The starting design is an antibody Fv, a heavy chain (HC) paired with a light chain (LC), aimed at a Trm112p-like protein from Rosistilla. Every verdict on binding here comes from computed interface scores, and the structures are modelled too; nothing has been measured. Residues are numbered sequentially along each chain.

Target sequence: MIDPSLFEYIRCPVTQSILRVGADDLIQRINQRISDGTARNRIDRPVQRPLDAGLVNADNSLLYPVWAGIPTLIPDEAIPIDCALDAGRVMETDASV

Starting design: VH: EVQLVESGGGLVQPGGSLRLSCAASEFIYPFYFMSWVRQAPGKGLEWVSVINSEGKTDYADSVKGRFTISRDSSKNTLYLQMNSLRAEDTAVYYCARFNILGYFDYWGQGTLVTVSS VL: DIQMTQPPSPLFASVGDRVTITCRASQSISKNLAWYQQKPGKAPKLLIYKASTLQSGVPSRFSGSGSETEFTLTISSLQPDDFATYYCQQTSKGPQTFGQGTKVEIK

Predicted complex (target, then binder):
Amino acid sequence: MIDPSLFEYIRCPVTQSILRVGADDLIQRINQRISDGTARNRIDRPVQRPLDAGLVNADNSLLYPVWAGIPTLIPDEAIPIDCALDAGRVMETDASV
Amino acid sequence: EVQLVESGGGLVQPGGSLRLSCAASEFIYPFYFMSWVRQAPGKGLEWVSVINSEGKTDYADSVKGRFTISRDSSKNTLYLQMNSLRAEDTAVYYCARFNILGYFDYWGQGTLVTVSS
Amino acid sequence: DIQMTQPPSPLFASVGDRVTITCRASQSISKNLAWYQQKPGKAPKLLIYKASTLQSGVPSRFSGSGSETEFTLTISSLQPDDFATYYCQQTSKGPQTFGQGTKVEIK
Repeated sequence: MIDPSLFEYIRCPVTQSILRVGADDLIQRINQRISDGTARNRIDRPVQRPLDAGLVNADNSLLYPVWAGIPTLIPDEAIPIDCALDAGRVMETDASV
Repeated sequence: EVQLVESGGGLVQPGGSLRLSCAASEFIYPFYFMSWVRQAPGKGLEWVSVINSEGKTDYADSVKGRFTISRDSSKNTLYLQMNSLRAEDTAVYYCARFNILGYFDYWGQGTLVTVSS
Repeated sequence: DIQMTQPPSPLFASVGDRVTITCRASQSISKNLAWYQQKPGKAPKLLIYKASTLQSGVPSRFSGSGSETEFTLTISSLQPDDFATYYCQQTSKGPQTFGQGTKVEIK
């Protein structure tokens, strides 16, 4: 079993909380907004590249893009998670239920 | 491009010990982990162990308490200490780079471990 | 643990054939699946991650599809270099587990 604690050193640069892999349906919902031209990062810039995955902070407020297994841990490039638009599963740990 | 080269395989009797090495051609980035994956002759792949960039480890249940993964960052070298070896540990052992999404993007050529009387 | 099942080997094919290899997970893994190619005496090579994303340097004749529990690797026109064993691997939950492999052999 790969222990989730192996990832605990990878922290949200904004909140310092533990990052976890976001649920696939969250990534799909964000990628839909990228396709529609409505996805914005924390500095209100368009997010144009579809995500392969994302890392979500502990309070589910921010998602960091992952491309080719490399996370973009840059506060300005994080994508805010909007509870009204992103309802549903957020983290992969919930996907196992 | 990462290159991985395993060594230290050989023939050992049951209950014996063996230490495998894996030389990496460049530093491991903080988002990649190093792992051992094995393949018994004519069989499929089985994950064995992983170590992260901070030295924290995890193991498959089949090897817990018998195998120890470690690294020497000054030498870009990964180790697998194998104790109390059993016939079912006979396999080609690969070192592989493992990422936070759970897949292995670079593999070494493997080193054969045979556990036999 | 999540069990990964591939069809019995071998799968016989000729150069130019469209080849389809399936993989089934014992529970939903969303799109968290990787495909590897392994030739005799060689290490596995990553082909596809996240079910459908092609690894850099992998020929475009390889493609992946599926989600949840059913996944497919497709080779659109088999080349001589493609005779190998193919493994799926779930990347959803530890321990990371592999299918038993599907060997593609010359007919």

In the model, HC covers the greasy part of the site. HC Phe33 packs against target Leu6, Phe7 and Tyr9, HC Phe31 against Ile10, Pro71 and Leu73, and HC Ile100 and Leu101 reach Phe7, Leu55, Val66 and their neighbors. HC Asn52 hydrogen-bonds through its side chain to the backbone of Leu6. LC meets the acidic side: LC Lys50 forms a salt bridge with target Asp24, LC Asn32 bonds to Glu92, and LC Tyr49 to Asp52.

## Variant 1: HC position 102

Problem: Suppose serine were present in place of HC Gly102, in the H3 loop. Would this binder become a poorer binder of the target?

Solution: No, a better one is predicted, and it becomes the running best. Gly102 has no steady contact with the target; Ser102 grazes target Phe7. Nearby, HC Asp58 now packs on Met1, and the backbone of HC Tyr59 bonds to that of Met1. Serine is less flexible than glycine, which may help to settle the loop.

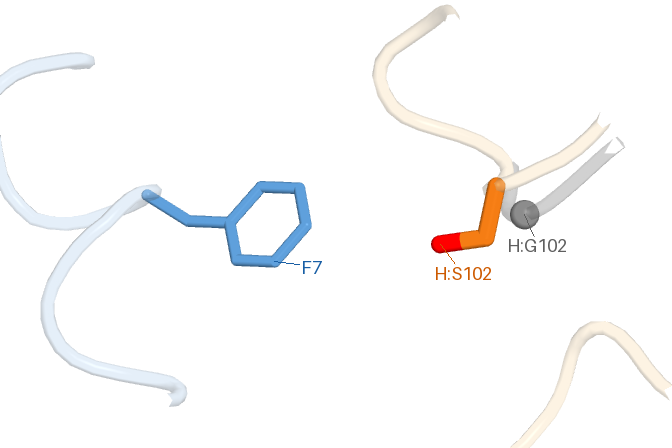
Serine in place of HC Gly102, with the old side chain in gray, the new one in orange and target Phe7 in blue. Dashes in these pictures mark polar contacts in a single prediction; some don't hold up in repeat predictions, and the text doesn't count them.

## Variant 2: HC position 52

Problem: If we make the mutation to aspartate in place of HC Asn52, in the H2 loop, do we lose predicted affinity?

Solution: Yes, it falls by a wide margin, and the running best stays. Asn52 bonds through its side chain to the backbone of target Leu6 and packs on Leu6 and Tyr9. With Asp52 the model offers no placement it can stand behind, so the new contacts are unknown. The two side chains are nearly the same size, so the added negative charge is the likelier problem.

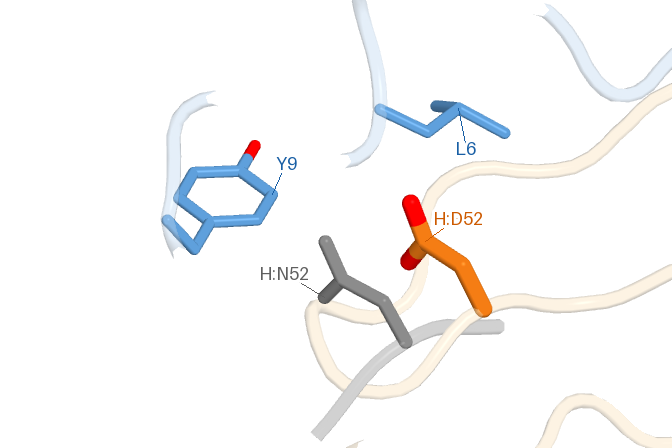
Aspartate in place of HC Asn52, shown with target Leu6 and Tyr9.

## Variant 3: HC positions 100, 101 and 103

Problem: What is the predicted verdict on leucine in place of HC Ile100, alanine in place of HC Leu101 and valine in place of HC Tyr103, all in H3?

Solution: Strongly detrimental; the running best is unchanged. There, Ile100 packs on target Phe7, Ile10 and Pro71, Leu101 fills a pocket of Val21, Ala53, Val66 and Gly69, and the Tyr103 side chain bonds to the backbone of Gly69. The variant's pose is too uncertain to read. Alanine is smaller than leucine and valine cannot form a side-chain hydrogen bond, so lost packing and a lost bond may both contribute, but the three mutations cannot be separated.

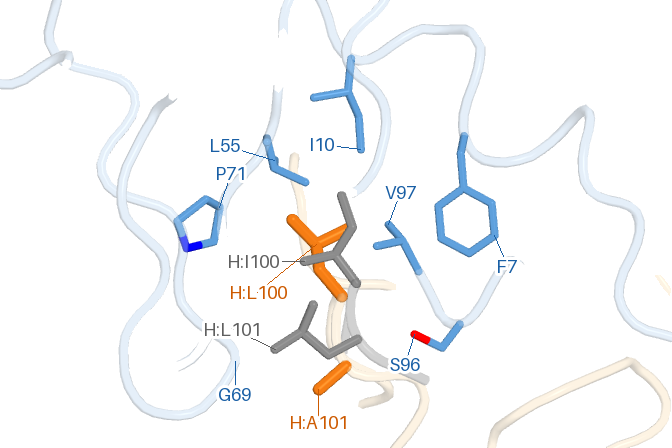
Leucine in place of HC Ile100 and alanine in place of HC Leu101, shown with target Phe7, Ile10, Leu55, Gly69, Pro71, Ser96 and Val97.

## Variant 4: LC position 31

Problem: Does the variant with serine in place of LC Lys31, in the L1 loop, lose predicted affinity for the target?

Solution: No, affinity is about preserved, and the running best stays as it was. Lys31 packs on target Asp24 and bonds to it through its backbone. Ser31 keeps the backbone bond and adds one from its side chain. That new bond may make up for the lost packing and the lost positive charge.

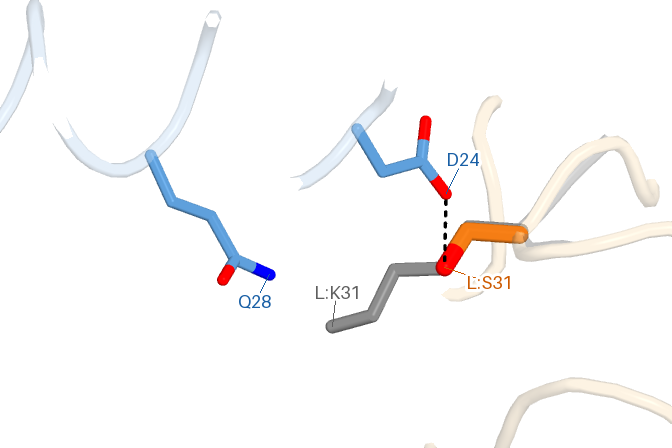
Serine in place of LC Lys31, shown with target Asp24 and Gln28.

## Variant 5: HC positions 54 and 57, LC position 95

Problem: Had the design carried tryptophan in place of HC Glu54, tyrosine in place of HC Thr57 and methionine in place of LC Pro95, would it be expected to hold the target more firmly?

Solution: No, far less firmly, so the running best stands. In it, Glu54 packs on target Tyr9, Thr57 lightly brushes Leu6, and LC Pro95 packs on Met1. None of the replacements gets a trustworthy position. Two bulky aromatics in H2 may be more than the space allows, though the methionine could share the blame.

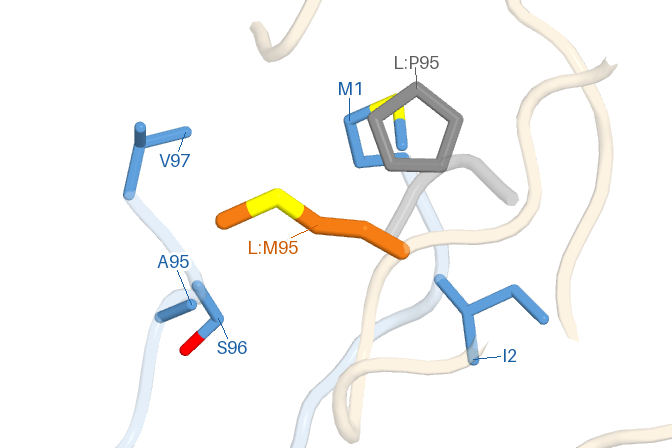
Methionine in place of LC Pro95, shown with target Met1, Ile2, Ala95, Ser96 and Val97.

## Variant 6: HC positions 31, 32 and 102

Problem: Suppose methionine replaced HC Phe31, serine replaced HC Tyr32 and arginine replaced HC Ser102. Would this become a poorer binder?

Solution: Yes, a much poorer one by prediction, and the running best is kept. Phe31 packs on target Pro71 and Tyr32 on Ile70, while Ser102 only skims Phe7. The new contacts cannot be read with any confidence. The variant gives up two aromatic rings beside greasy residues and adds a charge, any of which could hurt.

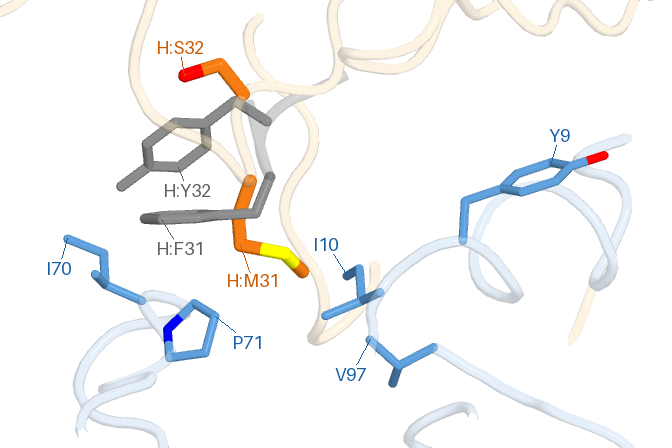
Methionine in place of HC Phe31 and serine in place of HC Tyr32, shown with target Tyr9, Ile10, Ile70, Pro71 and Val97.

## Variant 7: HC positions 56, 58 and 102

Problem: If we put proline in place of HC Lys56, tyrosine in place of HC Asp58 and methionine in place of HC Ser102, do we lose predicted affinity?

Solution: Yes, a great deal, and the running best does not change. Lys56 bonds to target Ser5 and packs on Leu6. The Asp58 side chain bonds to the backbone of Ile2 and Asp3 and packs on Met1 and Ile2. The model cannot settle where the new residues go. Proline has no side-chain group for hydrogen bonding, so the link to Ser5 is a plausible loss, but not a proven cause.

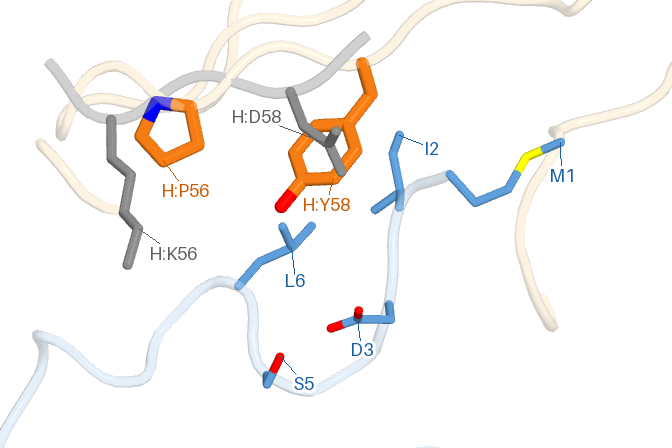
Tyrosine in place of HC Asp58 and proline in place of HC Lys56, shown with target Met1, Ile2, Asp3, Ser5 and Leu6.

## Variant 8: HC position 98 and LC position 49

Problem: What is the predicted verdict on serine in place of HC Phe98, in H3, together with glycine in place of LC Tyr49, a framework residue?

Solution: Detrimental, and heavily so; the running best remains. Phe98 packs on target Ile2, and Tyr49 both bonds to and packs on Asp52. The variant's own contacts stay unresolved. Both mutations strip away an aromatic ring, and glycine leaves no side chain to reach Asp52, so either could matter.

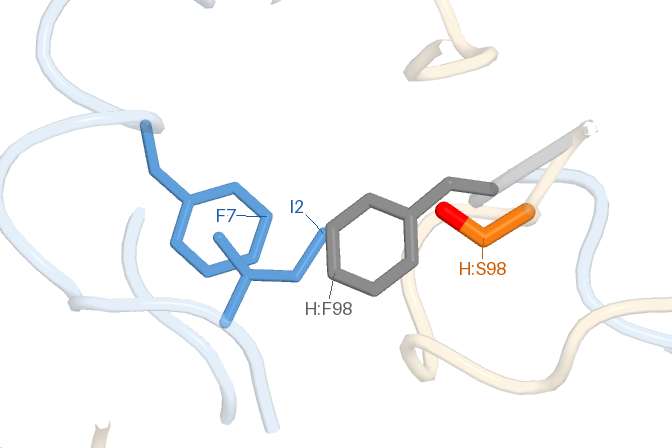
Serine in place of HC Phe98, shown with target Ile2 and Phe7.

## Variant 9: HC positions 32, 33 and 57

Problem: Does the variant with valine in place of HC Tyr32, glutamate in place of HC Phe33 and tryptophan in place of HC Thr57 lose predicted affinity?

Solution: Yes, much of it is lost, and the running best holds. Tyr32 packs on target Ile70, Phe33 sits against Leu6, Phe7 and Tyr9, and Thr57 makes slight contact with Leu6. No reliable pose shows what replaces this. A charged glutamate is a poor match for such a greasy patch, which may explain part of the drop.

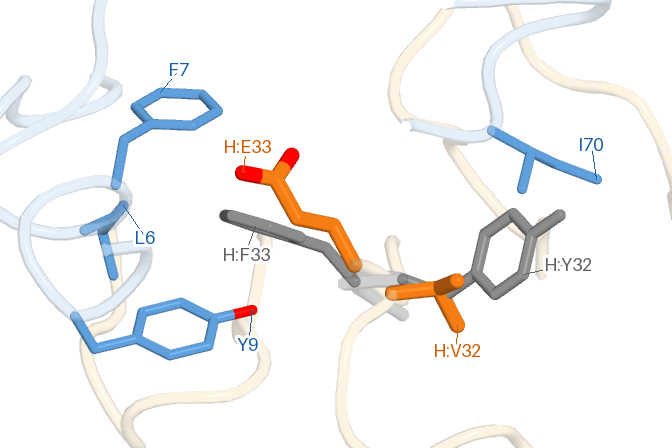
Glutamate in place of HC Phe33 and valine in place of HC Tyr32, laid onto the earlier design's pose with target Leu6, Phe7, Tyr9 and Ile70.

## Variant 10: LC positions 31 and 96

Problem: Had the design carried serine in place of LC Lys31 again, now with leucine in place of LC Gln96 in L3, would it be expected to hold the target more firmly?

Solution: Yes, more firmly, and this variant becomes the running best. Ser31 bonds to target Asp24 as before. Gln96 scarcely meets Ile2, whereas Leu96 packs on it. Around Met1 to Asp3 some contacts are traded: HC Asp58 loses its hold on Ile2 and lies near the like-charged Asp3. Since serine alone changes little, the greasy leucine probably brings most of the gain, though it is not tested alone.

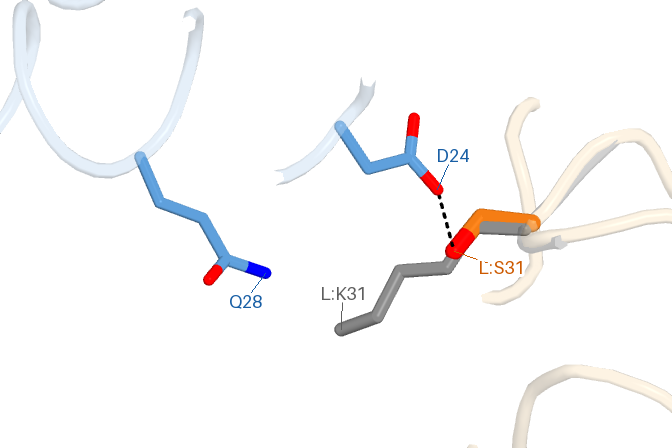
Serine in place of LC Lys31, shown with target Asp24 and Gln28.

## Variant 11: HC position 30

Problem: Suppose alanine were present in place of HC Pro30, in H1. Would this binder become a poorer binder of the target?

Solution: Yes, a poorer one is predicted, so the running best is retained. Pro30 bonds to target Tyr9 through its backbone, and Ala30 keeps that bond. Elsewhere contacts are both gained and lost, and they do not explain the result. Proline's stiffer backbone may matter here.

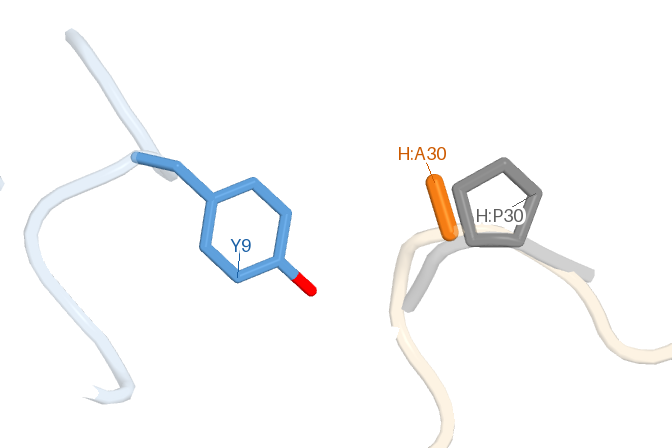
Alanine in place of HC Pro30, shown with target Tyr9.

## Variant 12: HC positions 53 and 54, LC position 49

Problem: If we make phenylalanine in place of HC Ser53, tyrosine in place of HC Glu54 and asparagine in place of LC Tyr49, do we lose predicted affinity?

Solution: Yes, affinity falls, and the running best stays put. Ser53 hydrogen-bonds to target Tyr9; Phe53 can only pack on it, and Tyr54 packs there just as Glu54 does. Asn49 finds no steady partner, so the bond and packing at Asp52 disappear. The shorter asparagine may not reach, but the separate effects remain tangled.

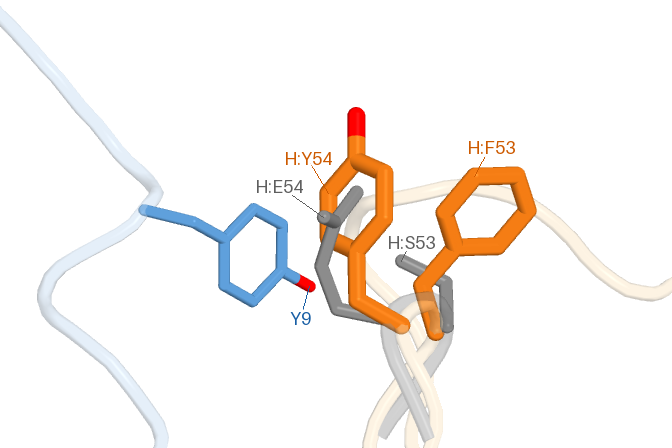
Tyrosine in place of HC Glu54 and phenylalanine in place of HC Ser53, shown with target Tyr9.

## Variant 13: HC positions 31 and 98, LC position 30

Problem: What is the predicted verdict on tryptophan in place of HC Phe31, leucine in place of HC Phe98 and proline in place of LC Ser30?

Solution: Beneficial, and this variant becomes the running best. Phe31 packs on target Pro71 alone; Trp31 covers Ile70 as well. Leu98 touches Ile2 more lightly than Phe98 does, and Pro30 in LC gives up a bond to Glu92 but packs on Asp24. LC Tyr49 also gains packing on Ala68. Tryptophan's larger aromatic surface is a likely contributor, not an isolated one.

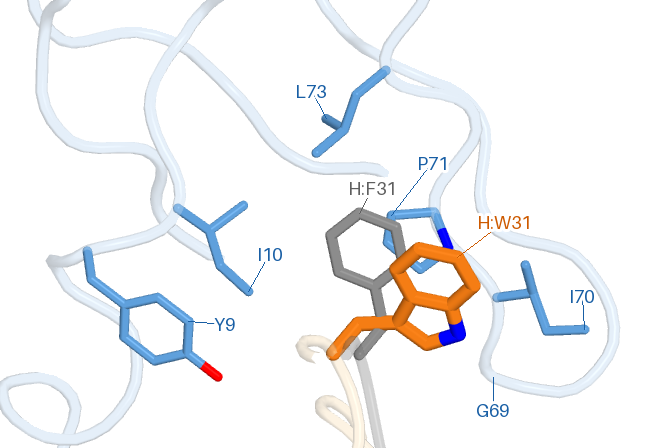
Tryptophan in place of HC Phe31, shown with target Tyr9, Ile10, Gly69, Ile70, Pro71 and Leu73.

## Variant 14: HC position 101, LC positions 30 and 49

Problem: Does the variant with isoleucine in place of HC Leu101, phenylalanine in place of LC Pro30 and glycine in place of LC Tyr49 lose predicted affinity?

Solution: Yes, a large share of it, and the running best stands. Ile101 keeps target Ala53 but swaps Val66 for Gly69. Phe30 leaves Asp24 for Arg89. Gly49 loses the bond to Asp52 and the packing on Asp52 and Ala68, as expected without a side chain. The bonds from HC Ser53 to Tyr9 and HC Tyr103 to Gly69 vanish too. Which mutation weighs most is unclear.

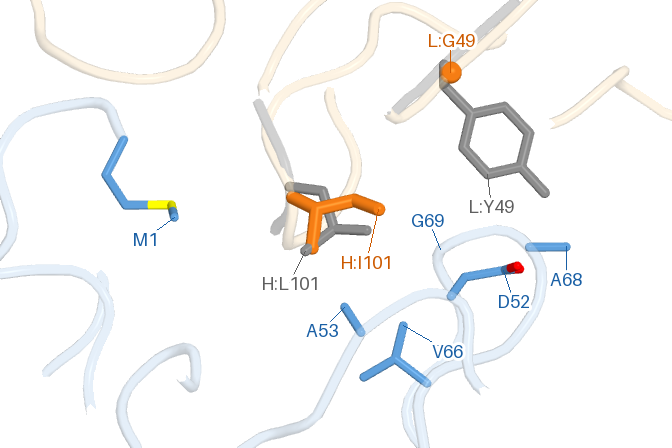
Isoleucine in place of HC Leu101 and glycine in place of LC Tyr49, shown with target Met1, Asp52, Ala53, Val66, Ala68 and Gly69.

## Variant 15: HC position 33

Problem: Had the design carried tyrosine in place of HC Phe33, would it be expected to hold the target more firmly?

Solution: No, far less firmly, and the running best is unchanged. Phe33 packs on target Ile2, Leu6, Phe7 and Tyr9; Tyr33 keeps all but Tyr9. Farther off, HC Leu101 loses Val66, HC Tyr103 its bond to Gly69, and LC Ser31 its side-chain bond to Asp24. The only addition is a hydroxyl, so a polar group in a greasy setting is the probable trouble.

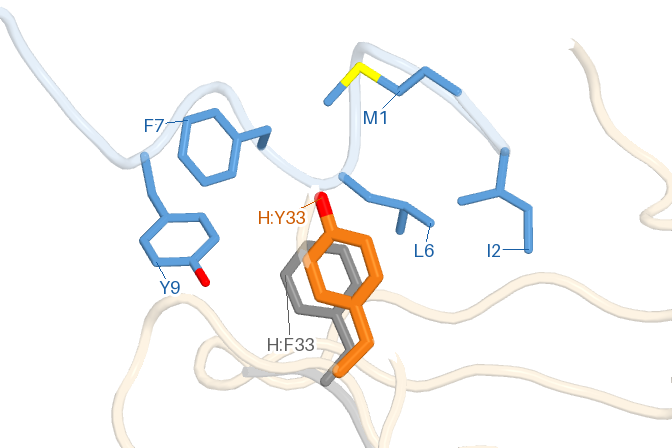
Tyrosine in place of HC Phe33, shown with target Met1, Ile2, Leu6, Phe7 and Tyr9.

## Variant 16: HC positions 30, 100 and 102

Problem: Suppose arginine replaced HC Pro30, leucine replaced HC Ile100 and aspartate replaced HC Ser102. Would this become a poorer binder?

Solution: Yes, a far poorer one by prediction; the running best remains. In it, the Pro30 backbone bonds to target Tyr9, Ile100 packs on Ile10 and Leu55, and the Ser102 side chain bonds to the backbone of Ile2. The variant's contacts cannot be trusted. Two new charges may fit badly here, but the leucine is not cleared.

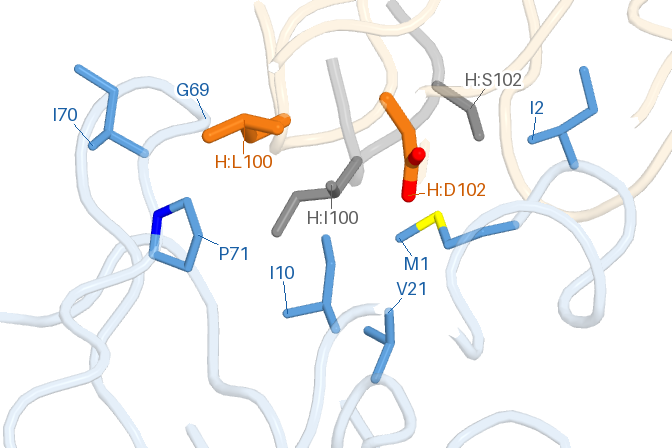
Leucine in place of HC Ile100 and aspartate in place of HC Ser102, laid onto the earlier design's pose with target Met1, Ile2, Ile10, Val21, Gly69, Ile70 and Pro71.

## Variant 17: LC position 91

Problem: If we make phenylalanine in place of LC Thr91, in L3, do we lose predicted affinity?

Solution: No, affinity is about kept, and the running best is not replaced. Thr91 barely meets target Met1. Phe91 gains a backbone-to-backbone bond with Met1, and HC Ser102 now packs on Met1 and Ile2. These additions do not raise the prediction; perhaps the large ring itself finds little to pack on.

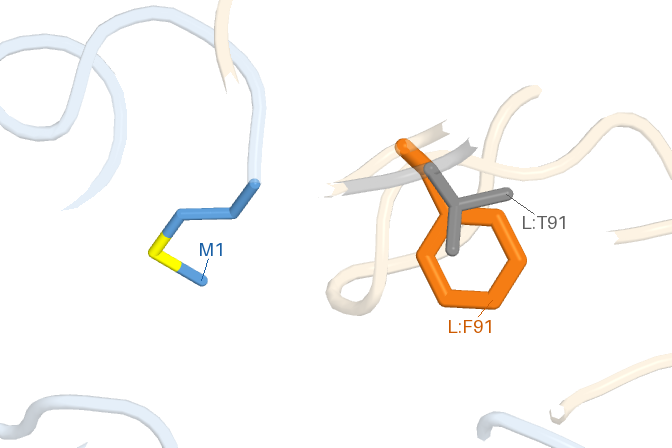
Phenylalanine in place of LC Thr91, shown with target Met1.

## The design that stands

The overall best is variant 13, predicted to bind far better than the start. It carries HC Trp31, Leu98 and Ser102, and LC Pro30, Ser31 and Leu96.

Final design: VH: EVQLVESGGGLVQPGGSLRLSCAASEFIYPWYFMSWVRQAPGKGLEWVSVINSEGKTDYADSVKGRFTISRDSSKNTLYLQMNSLRAEDTAVYYCARLNILSYFDYWGQGTLVTVSS VL: DIQMTQPPSPLFASVGDRVTITCRASQSIPSNLAWYQQKPGKAPKLLIYKASTLQSGVPSRFSGSGSETEFTLTISSLQPDDFATYYCQQTSKGPLTFGQGTKVEIK

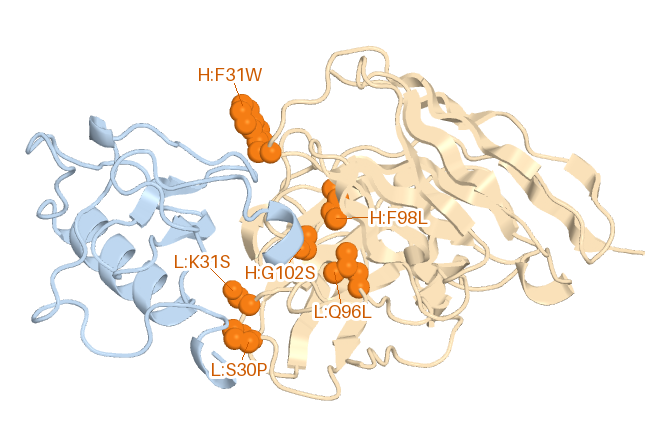
The whole final complex, with the target in pale blue, the binder in pale orange and the side chains that differ from the start as orange spheres.

## What this target wants from a binder

The predictions favor a greasy HC surface over target Ile2, Leu6, Phe7, Ile10, Ile70 and Pro71. HC Phe33 is the clearest case: it should stay aromatic and free of polar groups, since even tyrosine costs a great deal. Position 31 seems to want a broad aromatic, though tryptophan proves itself only in company. Ile100 and Leu101 are best left alone, as every variant that changes them fails, always alongside other mutations.

Some positions need precise chemistry. HC Asn52 should stay neutral, and HC Pro30 is better than alanine. At HC 102, small serine beats glycine, while arginine, methionine and aspartate appear only in failing groups.

On LC, Tyr49 looks worth keeping for Asp52, though its losses always come with other changes. Serine at LC 31 serves Asp24 about as well as lysine, leucine at LC 96 probably helps by covering Ile2, and LC 91 tolerates change without reward. LC Lys50, in its salt bridge with Asp24, is never varied, but its opposite charge is a sensible feature to keep.

What to avoid, then, is charge or added polarity in the greasy center, and the loss of side chains that both pack and hydrogen-bond.